The target, a putative transcriptional regulator from Methanolobus (possibly a single domain of it), had this sequence: MSYENVKILNALENETRLKMFKHINKEDMHISKVARILEISIPVASKHASILEDANLIERKIFGKTHVLSSKNKKLFKFAEESKEVITKDYQKIFNTVESLRRIASND

The starting design was a minibinder of 77 residues: HISPLEAAKKLLPIVQHFESSLKDDDDVDDAIKNFIDESVEKLEEIIELAEKGEVDEKEAKKFLAKVGKIFFLMVNQ

Predicted structure:
């Protein structure tokens, strides 16, 4: 897998970062607002935002002291929602599969 | 307990659905499209190697866990 795609894989596997990315996908958002929504500190939010920015998934615009986070993929999560019916029939089975794989990978 | 073969077979149709649906969508960035395309290719490779008994189970499990988590969270969020 390419280096750029490994960055995306690692950036999005964190639940807090994926939630951040989803919120920013819906609308451009001040870093303090996304921190409040996610119930994390602004320094922690900035660290997560930098990881998403380094993976080329979001951009940060600076207007004086204001940091605004914006997604390069505005429709991605709308599309993911529309795909839900393809896979949610087996939702619990998919979740159990993901958790089993995560546990096995961690034990190695 | 789940094998890399079973996990890849469950994940492949999910990721393929994203690939086919986003293929011609200009509103989705090329970085995400490339990530999805390569994820399909990797899932197909894992299945092929696992059926031959040649899969690197440690590396396959790492990849499958990450991809499975991402697509699961994308759908559930």
């Amino acid at each position: 897998m390419s280096y750029e795609n490994v960055k995306i894989l690692n950036a999005l596997e964190n639940e807090t970062r994926l939630k951040m990315f989803k919120h920013i996908n819906k609308e451009d958002m001040h870093i303090s607002k996304v921190a409040r929504i996610l119930e994390i500190s602004i320094p922690v939010a900035s660290k997560h935002a930098s990881i998403l920015e380094d993976a080329n998934l979001i951009e940060r615009k600076i207007f004086g002291k204001t940091h605004v986070l914006s997604s390069k993929n505005k429709k991605l999560f709308k599309f993911a929602e529309e795909s839900k019916e393809v896979i949610t029939k087996d939702y619990q089975k998919i979740f159990n599969t993901v958790e089993s794989l995560r546990r096995i990978a961690s034990n190695d | 307990h789940i094998s890399p073969l079973e996990a890849a077979k469950k994940l492949l149709p999910i990721v393929q659905h994203f690939e086919s649906s986003l293929k011609d969508d200009d509103d989705v960035d090329d970085a995400i499209k490339n990530f999805i395309d390569e994820s399909v290719e990797k899932l197909e490779e894992i299945i092929e190697l696992a059926e031959k008994g040649e899969v690197d189970e440690k590396e396959a499990k790492k990849f499958l866990a990450k991809v499975g988590k991402i697509f699961f969270l994308m759908v559930n969020q």

The site was mostly helical. Binder helix 1 lay along target Phe79, Ala80, Ser83, Val86, Ile87 and Ile94. Helix 2 met the target's N-terminal residues, including Asn5 and Leu9, as well as Leu57 and Leu76, while the loop before it ran past target Lys72, Asn73 and Lys75. Helix 3 contacted target residues between Leu9 and Leu18, the pair Leu76 and Phe77, and the stretch from Tyr91 to Ile104. All structures and binding outcomes described here were computed predictions, not measured results. Each design was compared with the reference, the best design up to that point, which at first was the starting sequence.

The mutation K66L was strongly disfavored by the calculation. In helix 3, binder Lys66 had rested against target Leu9, hydrogen-bonded to Asn10 and formed a salt bridge with Glu13. Leucine can mimic the hydrocarbon stem of lysine but not its charged tip, so the loss of polar interactions was a likely cause. The mutant could not be placed reliably on the target.

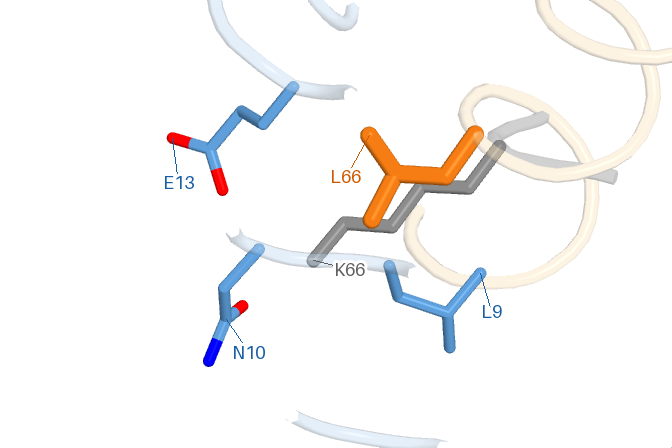
K66L near target Leu9, Asn10 and Glu13, with the old side chain in gray, the new one in orange and target residues in blue. Dashes in these pictures mark polar contacts in a single prediction; the discussion ignores those that don't recur across predictions.

With M74G, predicted binding was greatly reduced. Binder Met74, late in helix 3, had lain against target Leu76 and Phe77, and the mutant gave no dependable model of the complex. Glycine removes the side chain that covered this hydrophobic patch and also tends to destabilize helices; either effect could have contributed.

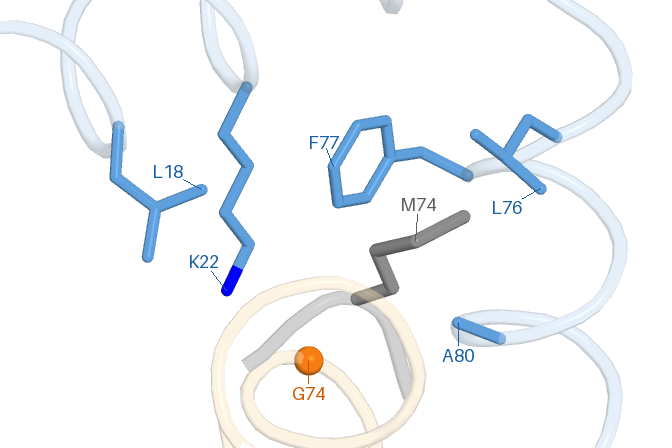
M74G with target Leu18, Lys22, Leu76, Phe77 and Ala80.

N34L, in helix 2, also reduced predicted binding sharply and left the binding mode uncertain. Binder Asn34 had hydrogen-bonded to target Asn5 through its backbone, which leucine could in principle do as well. The contacts therefore did not explain the loss.

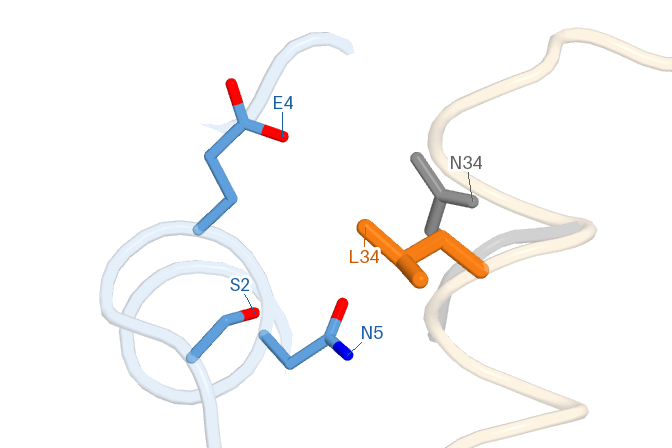
N34L beside target Ser2, Glu4 and Asn5.

The design K10M+H17M left predicted binding essentially unchanged. In helix 1, binder Met10 settled against target Lys93, Ile94 and Thr97, a surface that lysine had only grazed. Binder Met17 touched target Val86 and Ile87 but lacked the histidine's hydrogen bond to Ser83, and the salt bridge from binder Lys66 to target Glu13 also disappeared. Nonpolar gains may have offset polar losses, and neither mutation was kept.

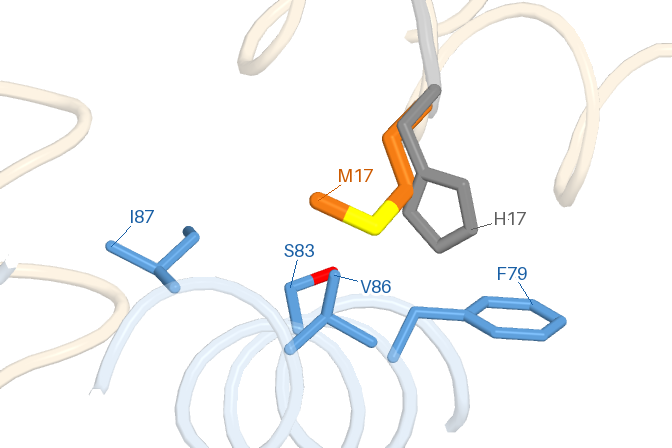
H17M with target Phe79, Ser83, Val86 and Ile87.

M74L was neutral in the calculation and was not adopted. Binder Leu74 covered target Leu76 and Phe77, as methionine had. Taken with the glycine result, this suggested that the position needed a sizable, helix-compatible hydrophobic residue more than methionine in particular.

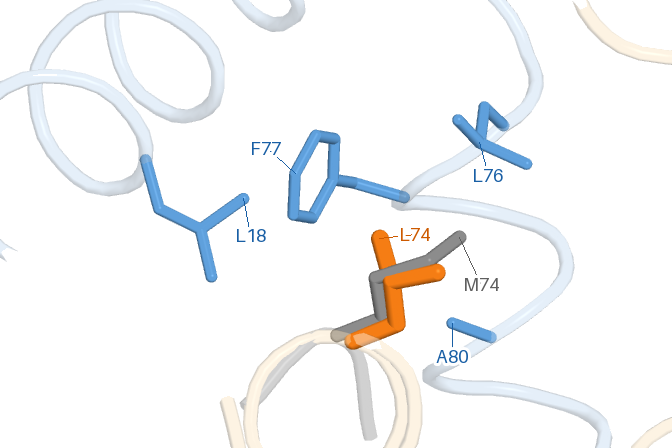
M74L among target Leu18, Leu76, Phe77 and Ala80.

D29S improved predicted binding and became the reference. In the loop before helix 2, binder Asp29 had touched target Lys72 and made a backbone hydrogen bond to Asn73. Serine gave up the Lys72 contact but kept the backbone bond and added a side-chain bond to Asn73, so its short hydroxyl group may have anchored the loop more precisely. Elsewhere, binder Ile32 exchanged target Asn73 for Phe21, and binder Glu38 drew against target Asn5.

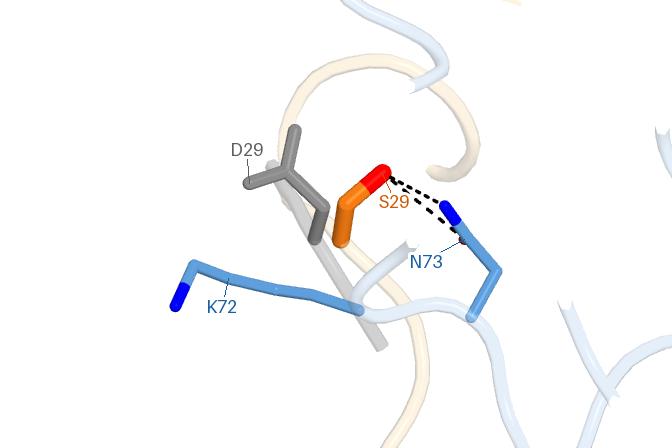
D29S next to target Lys72 and Asn73.

On this new reference, I2V made no appreciable difference to predicted binding. Binder Ile2, near the N terminus, had leaned on target Thr97 and Leu101, whereas the shorter valine only brushed Ser100. Either those contacts mattered little or gains elsewhere, such as binder Phe18 reaching target Leu76, made up for them. Isoleucine was retained.

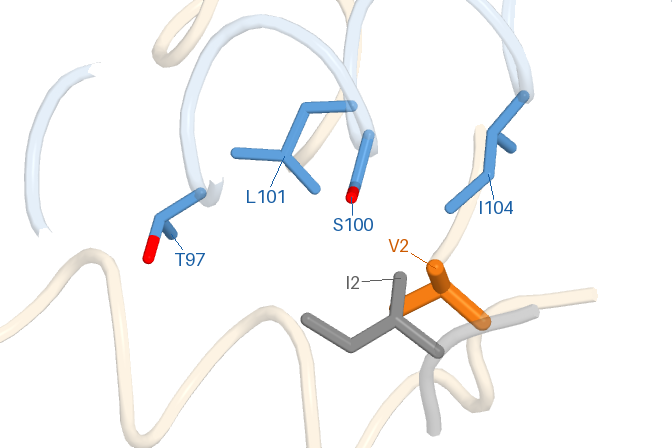
I2V with target Thr97, Ser100, Leu101 and Ile104.

A65I+M74K was heavily disfavored, and the calculation found no convincing arrangement of the two chains. Binder Ala65 had touched target Leu101, and binder Met74 had sat among target Leu18, Leu76 and Phe77. Placing a charge in that hydrophobic patch was a plausible cause, consistent with the other mutations at position 74. However, neither change was tested alone, and the β-branched Ile65 may have contributed.

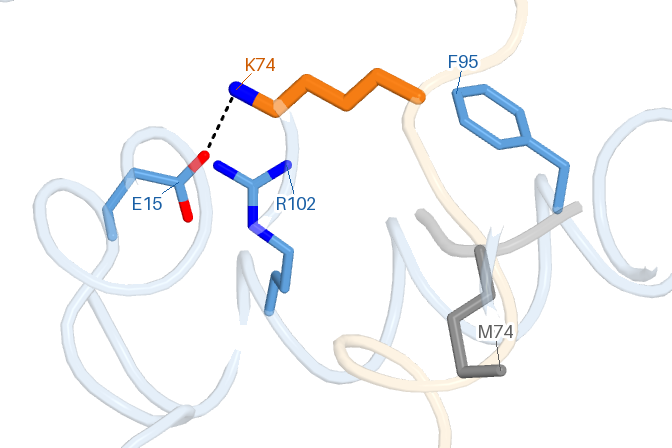
M74K, with the old binder laid onto the new pose, and target Glu15, Phe95 and Arg102.

D25E was favored by the calculation and joined D29S in the reference. Binder Asp25, in the loop, had scarcely reached target Lys75. Glutamate, longer by a methylene group, lay against that lysine and formed a salt bridge with it, while binder Asp27 lost its own bridge to the same residue. Binder Val28 also gained contact with target Lys75 and Leu76. The extra reach apparently allowed the charges to pair with the loop better seated.

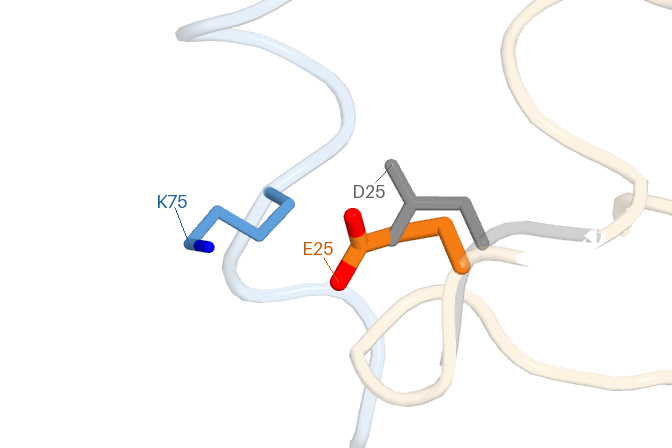
D25E and target Lys75.

I70Y caused a large reduction in predicted binding. Binder Ile70, in helix 3, had fitted against target Leu9, Leu12 and Glu13, of which tyrosine kept only Leu12. Binder Glu25, Ile32 and Met74 also lost close contact with target Lys75, Phe21 and Leu18, respectively. Such scattered losses suggested that the ring was too large for the space and had shifted the binder.

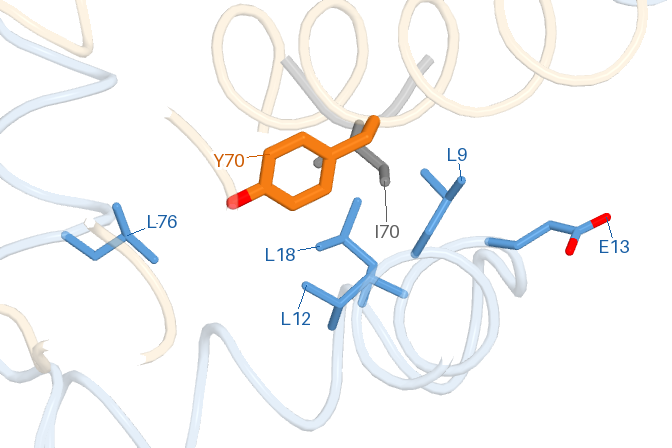
I70Y with target Leu9, Leu12, Glu13, Leu18 and Leu76.

A65Y+K69Y reduced predicted binding, though less severely. Binder Tyr65 touched target Leu101 and Arg102, as alanine had. Binder Tyr69 stayed against target Glu13 but lost the lysine's hydrogen bond to that residue's backbone, along with its contact with Arg102. The missing bond offered a reasonable explanation, although the effects of the two tyrosines could not be separated.

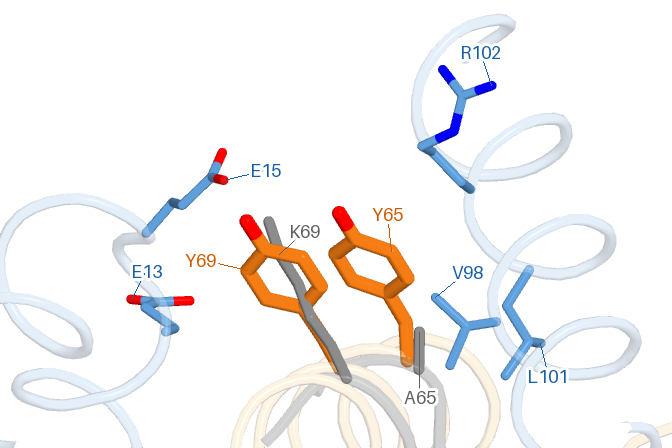
A65Y+K69Y near target Glu13, Glu15, Val98, Leu101 and Arg102.

With S21A, predicted binding was unchanged and the reference stood. Binder residue 21, in helix 1, touched target Phe79 as either serine or alanine, which implied that the hydroxyl group added little beside this aromatic ring.

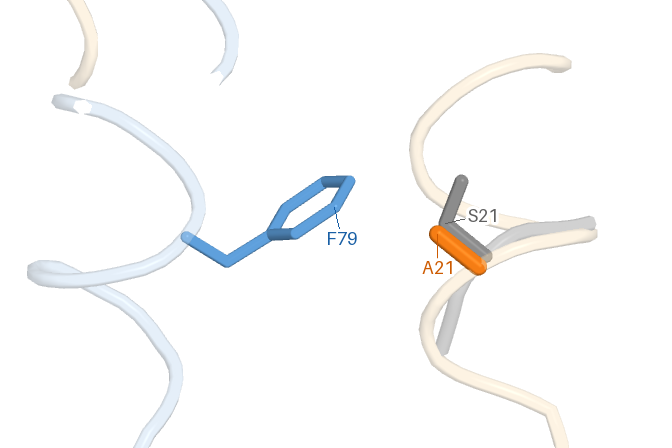
S21A beside target Phe79.

The neighboring mutation L22Y was neither favored nor disfavored by the calculation. Like the leucine it replaced, binder Tyr22 contacted target Phe79, and it also reached Leu76 and hydrogen-bonded to its backbone. Meanwhile, target Phe79 gained binder Glu25 as a neighbor but parted from binder His17, Phe18 and Ser21. The larger side chain seemed to redistribute contacts without net benefit, and leucine stayed.

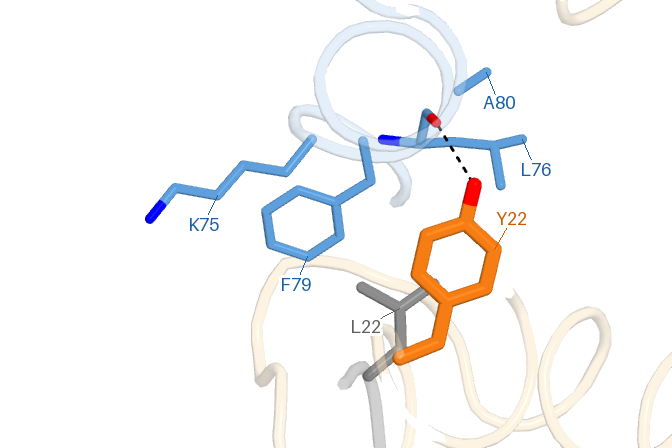
L22Y with target Lys75, Leu76, Phe79 and Ala80.

F72S left predicted binding about the same and was not carried forward. Binder Phe72, in helix 3, had rested against target Tyr91 and Phe95, while serine made only marginal contact with Phe95. The contacts did not explain why so large a truncation was tolerated, a reminder that an aromatic residue at an interface need not be essential.

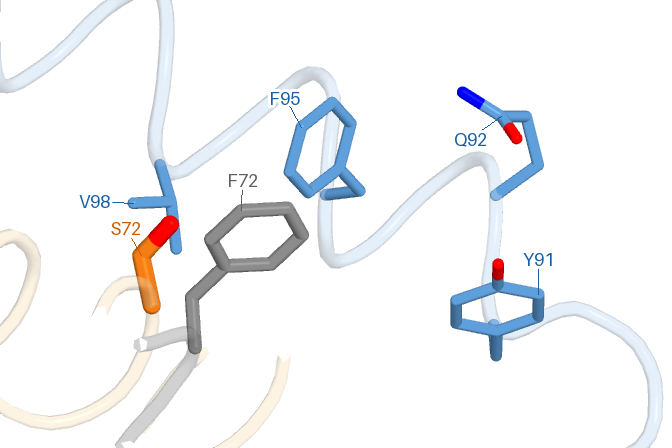
F72S near target Tyr91, Gln92, Phe95 and Val98.

I70V likewise had little effect on predicted binding, so isoleucine remained. Binder Val70 kept target Leu12 and Glu13 as partners, and binder Val67 took over the contact with target Leu9. Similarly, binder Gln77 replaced Met74 against target Leu18. The interface thus appeared able to adjust to a slightly smaller residue at position 70, though not to the bulk of tyrosine.

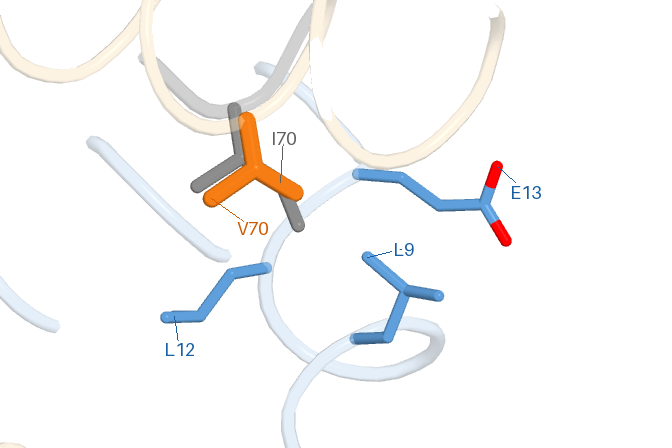
I70V with target Leu9, Leu12 and Glu13.

The calculation was indifferent to A65K, which was not kept. Binder Lys65 touched target Arg102 and Ala105, where alanine had touched Leu101 and Arg102. Position 65 could evidently hold a long, flexible side chain, but this did not establish that the stiffer isoleucine and tyrosine had been harmless in the earlier pairs.

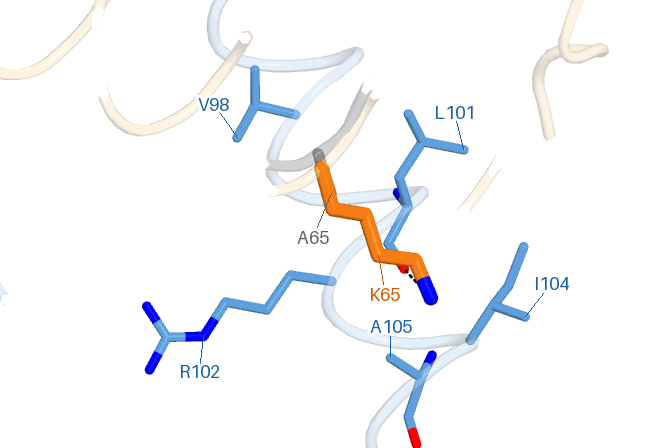
A65K among target Val98, Leu101, Arg102, Ile104 and Ala105.

K10N+K61Y improved predicted binding, and both mutations entered the reference. Binder Lys10 had only skimmed target Ile94 and Thr97, whereas asparagine lay against Lys93 and Thr97 and hydrogen-bonded to the threonine. In helix 3, binder Tyr61 kept the lysine's contact with target Leu101 and added Ile104. Binder His1, Ile2 and Leu11 also gained contacts with target Ile104, Ser100 and Thr97, respectively. An amide suits a hydroxyl partner and a ring suits an aliphatic surface, so either mutation, or both, could have been responsible.

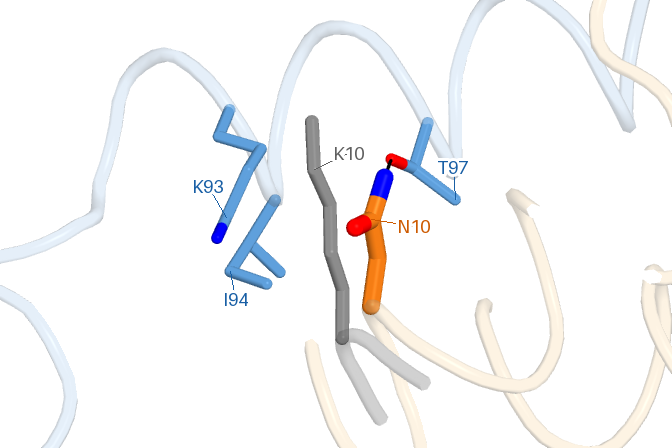
K10N with target Lys93, Ile94 and Thr97.

S21G was favored by the calculation and was carried into the reference. Binder Gly21 retained only a trace of serine's contact with target Phe79, while binder His17 gained contact with target Val86. Since alanine had been neutral here, removing the β-carbon may have let helix 1 settle differently against the target. This was a tentative reading, as the contacts changed little and glycine usually costs helix stability.

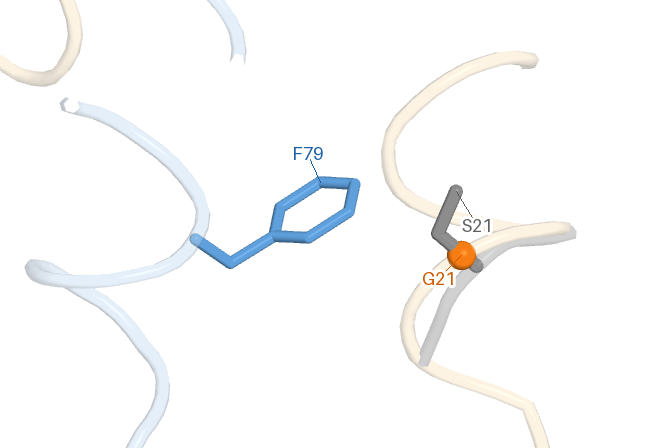
S21G beside target Phe79.

The best design overall was K10N+S21G+D25E+D29S+K61Y, with predicted binding greatly improved over the start and a confidently modelled interface. Its sequence was: HISPLEAAKNLLPIVQHFESGLKDEDDVSDAIKNFIDESVEKLEEIIELAEKGEVDEKEAYKFLAKVGKIFFLMVNQ

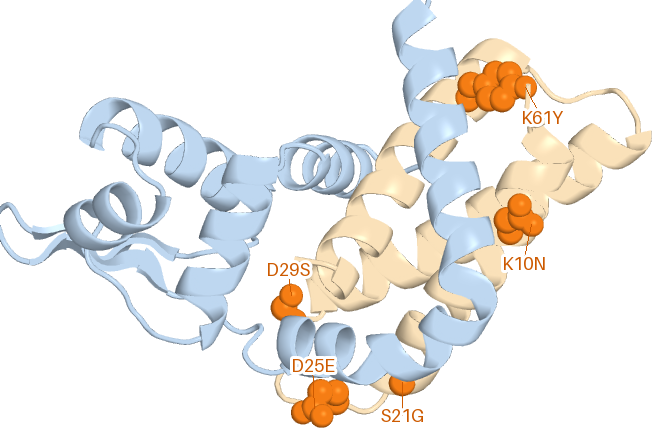
The whole final complex, with the target in pale blue, the binder in pale orange and the side chains that differ from the start as orange spheres.

For this target, the predictions favored a binder whose helix 3 combined well-fitted hydrophobic residues with specific polar contacts. Binder position 74 called for methionine or leucine against target Leu76 and Phe77, position 70 for isoleucine or valine against target Leu12, and position 66 for lysine near target Asn10 and Glu13. The predictions also supported keeping binder Asn34, for unclear reasons, and less certainly Lys69.

Around this core, the calculation favored binder Glu25 reaching target Lys75, binder Ser29 bonding to target Asn73, and binder Gly21 beside target Phe79. Binder Asn10 and Tyr61 were favored as a pair along the target surface from Lys93 to Ile104, while binder positions 2, 22, 65 and 72 tolerated the single mutations tried. The binder residues to avoid, by prediction, were leucine at 34 or 66, tyrosine at 70 and glycine at 74, together with lysine at 74 and tyrosine at 69, for which the evidence came only from paired mutations.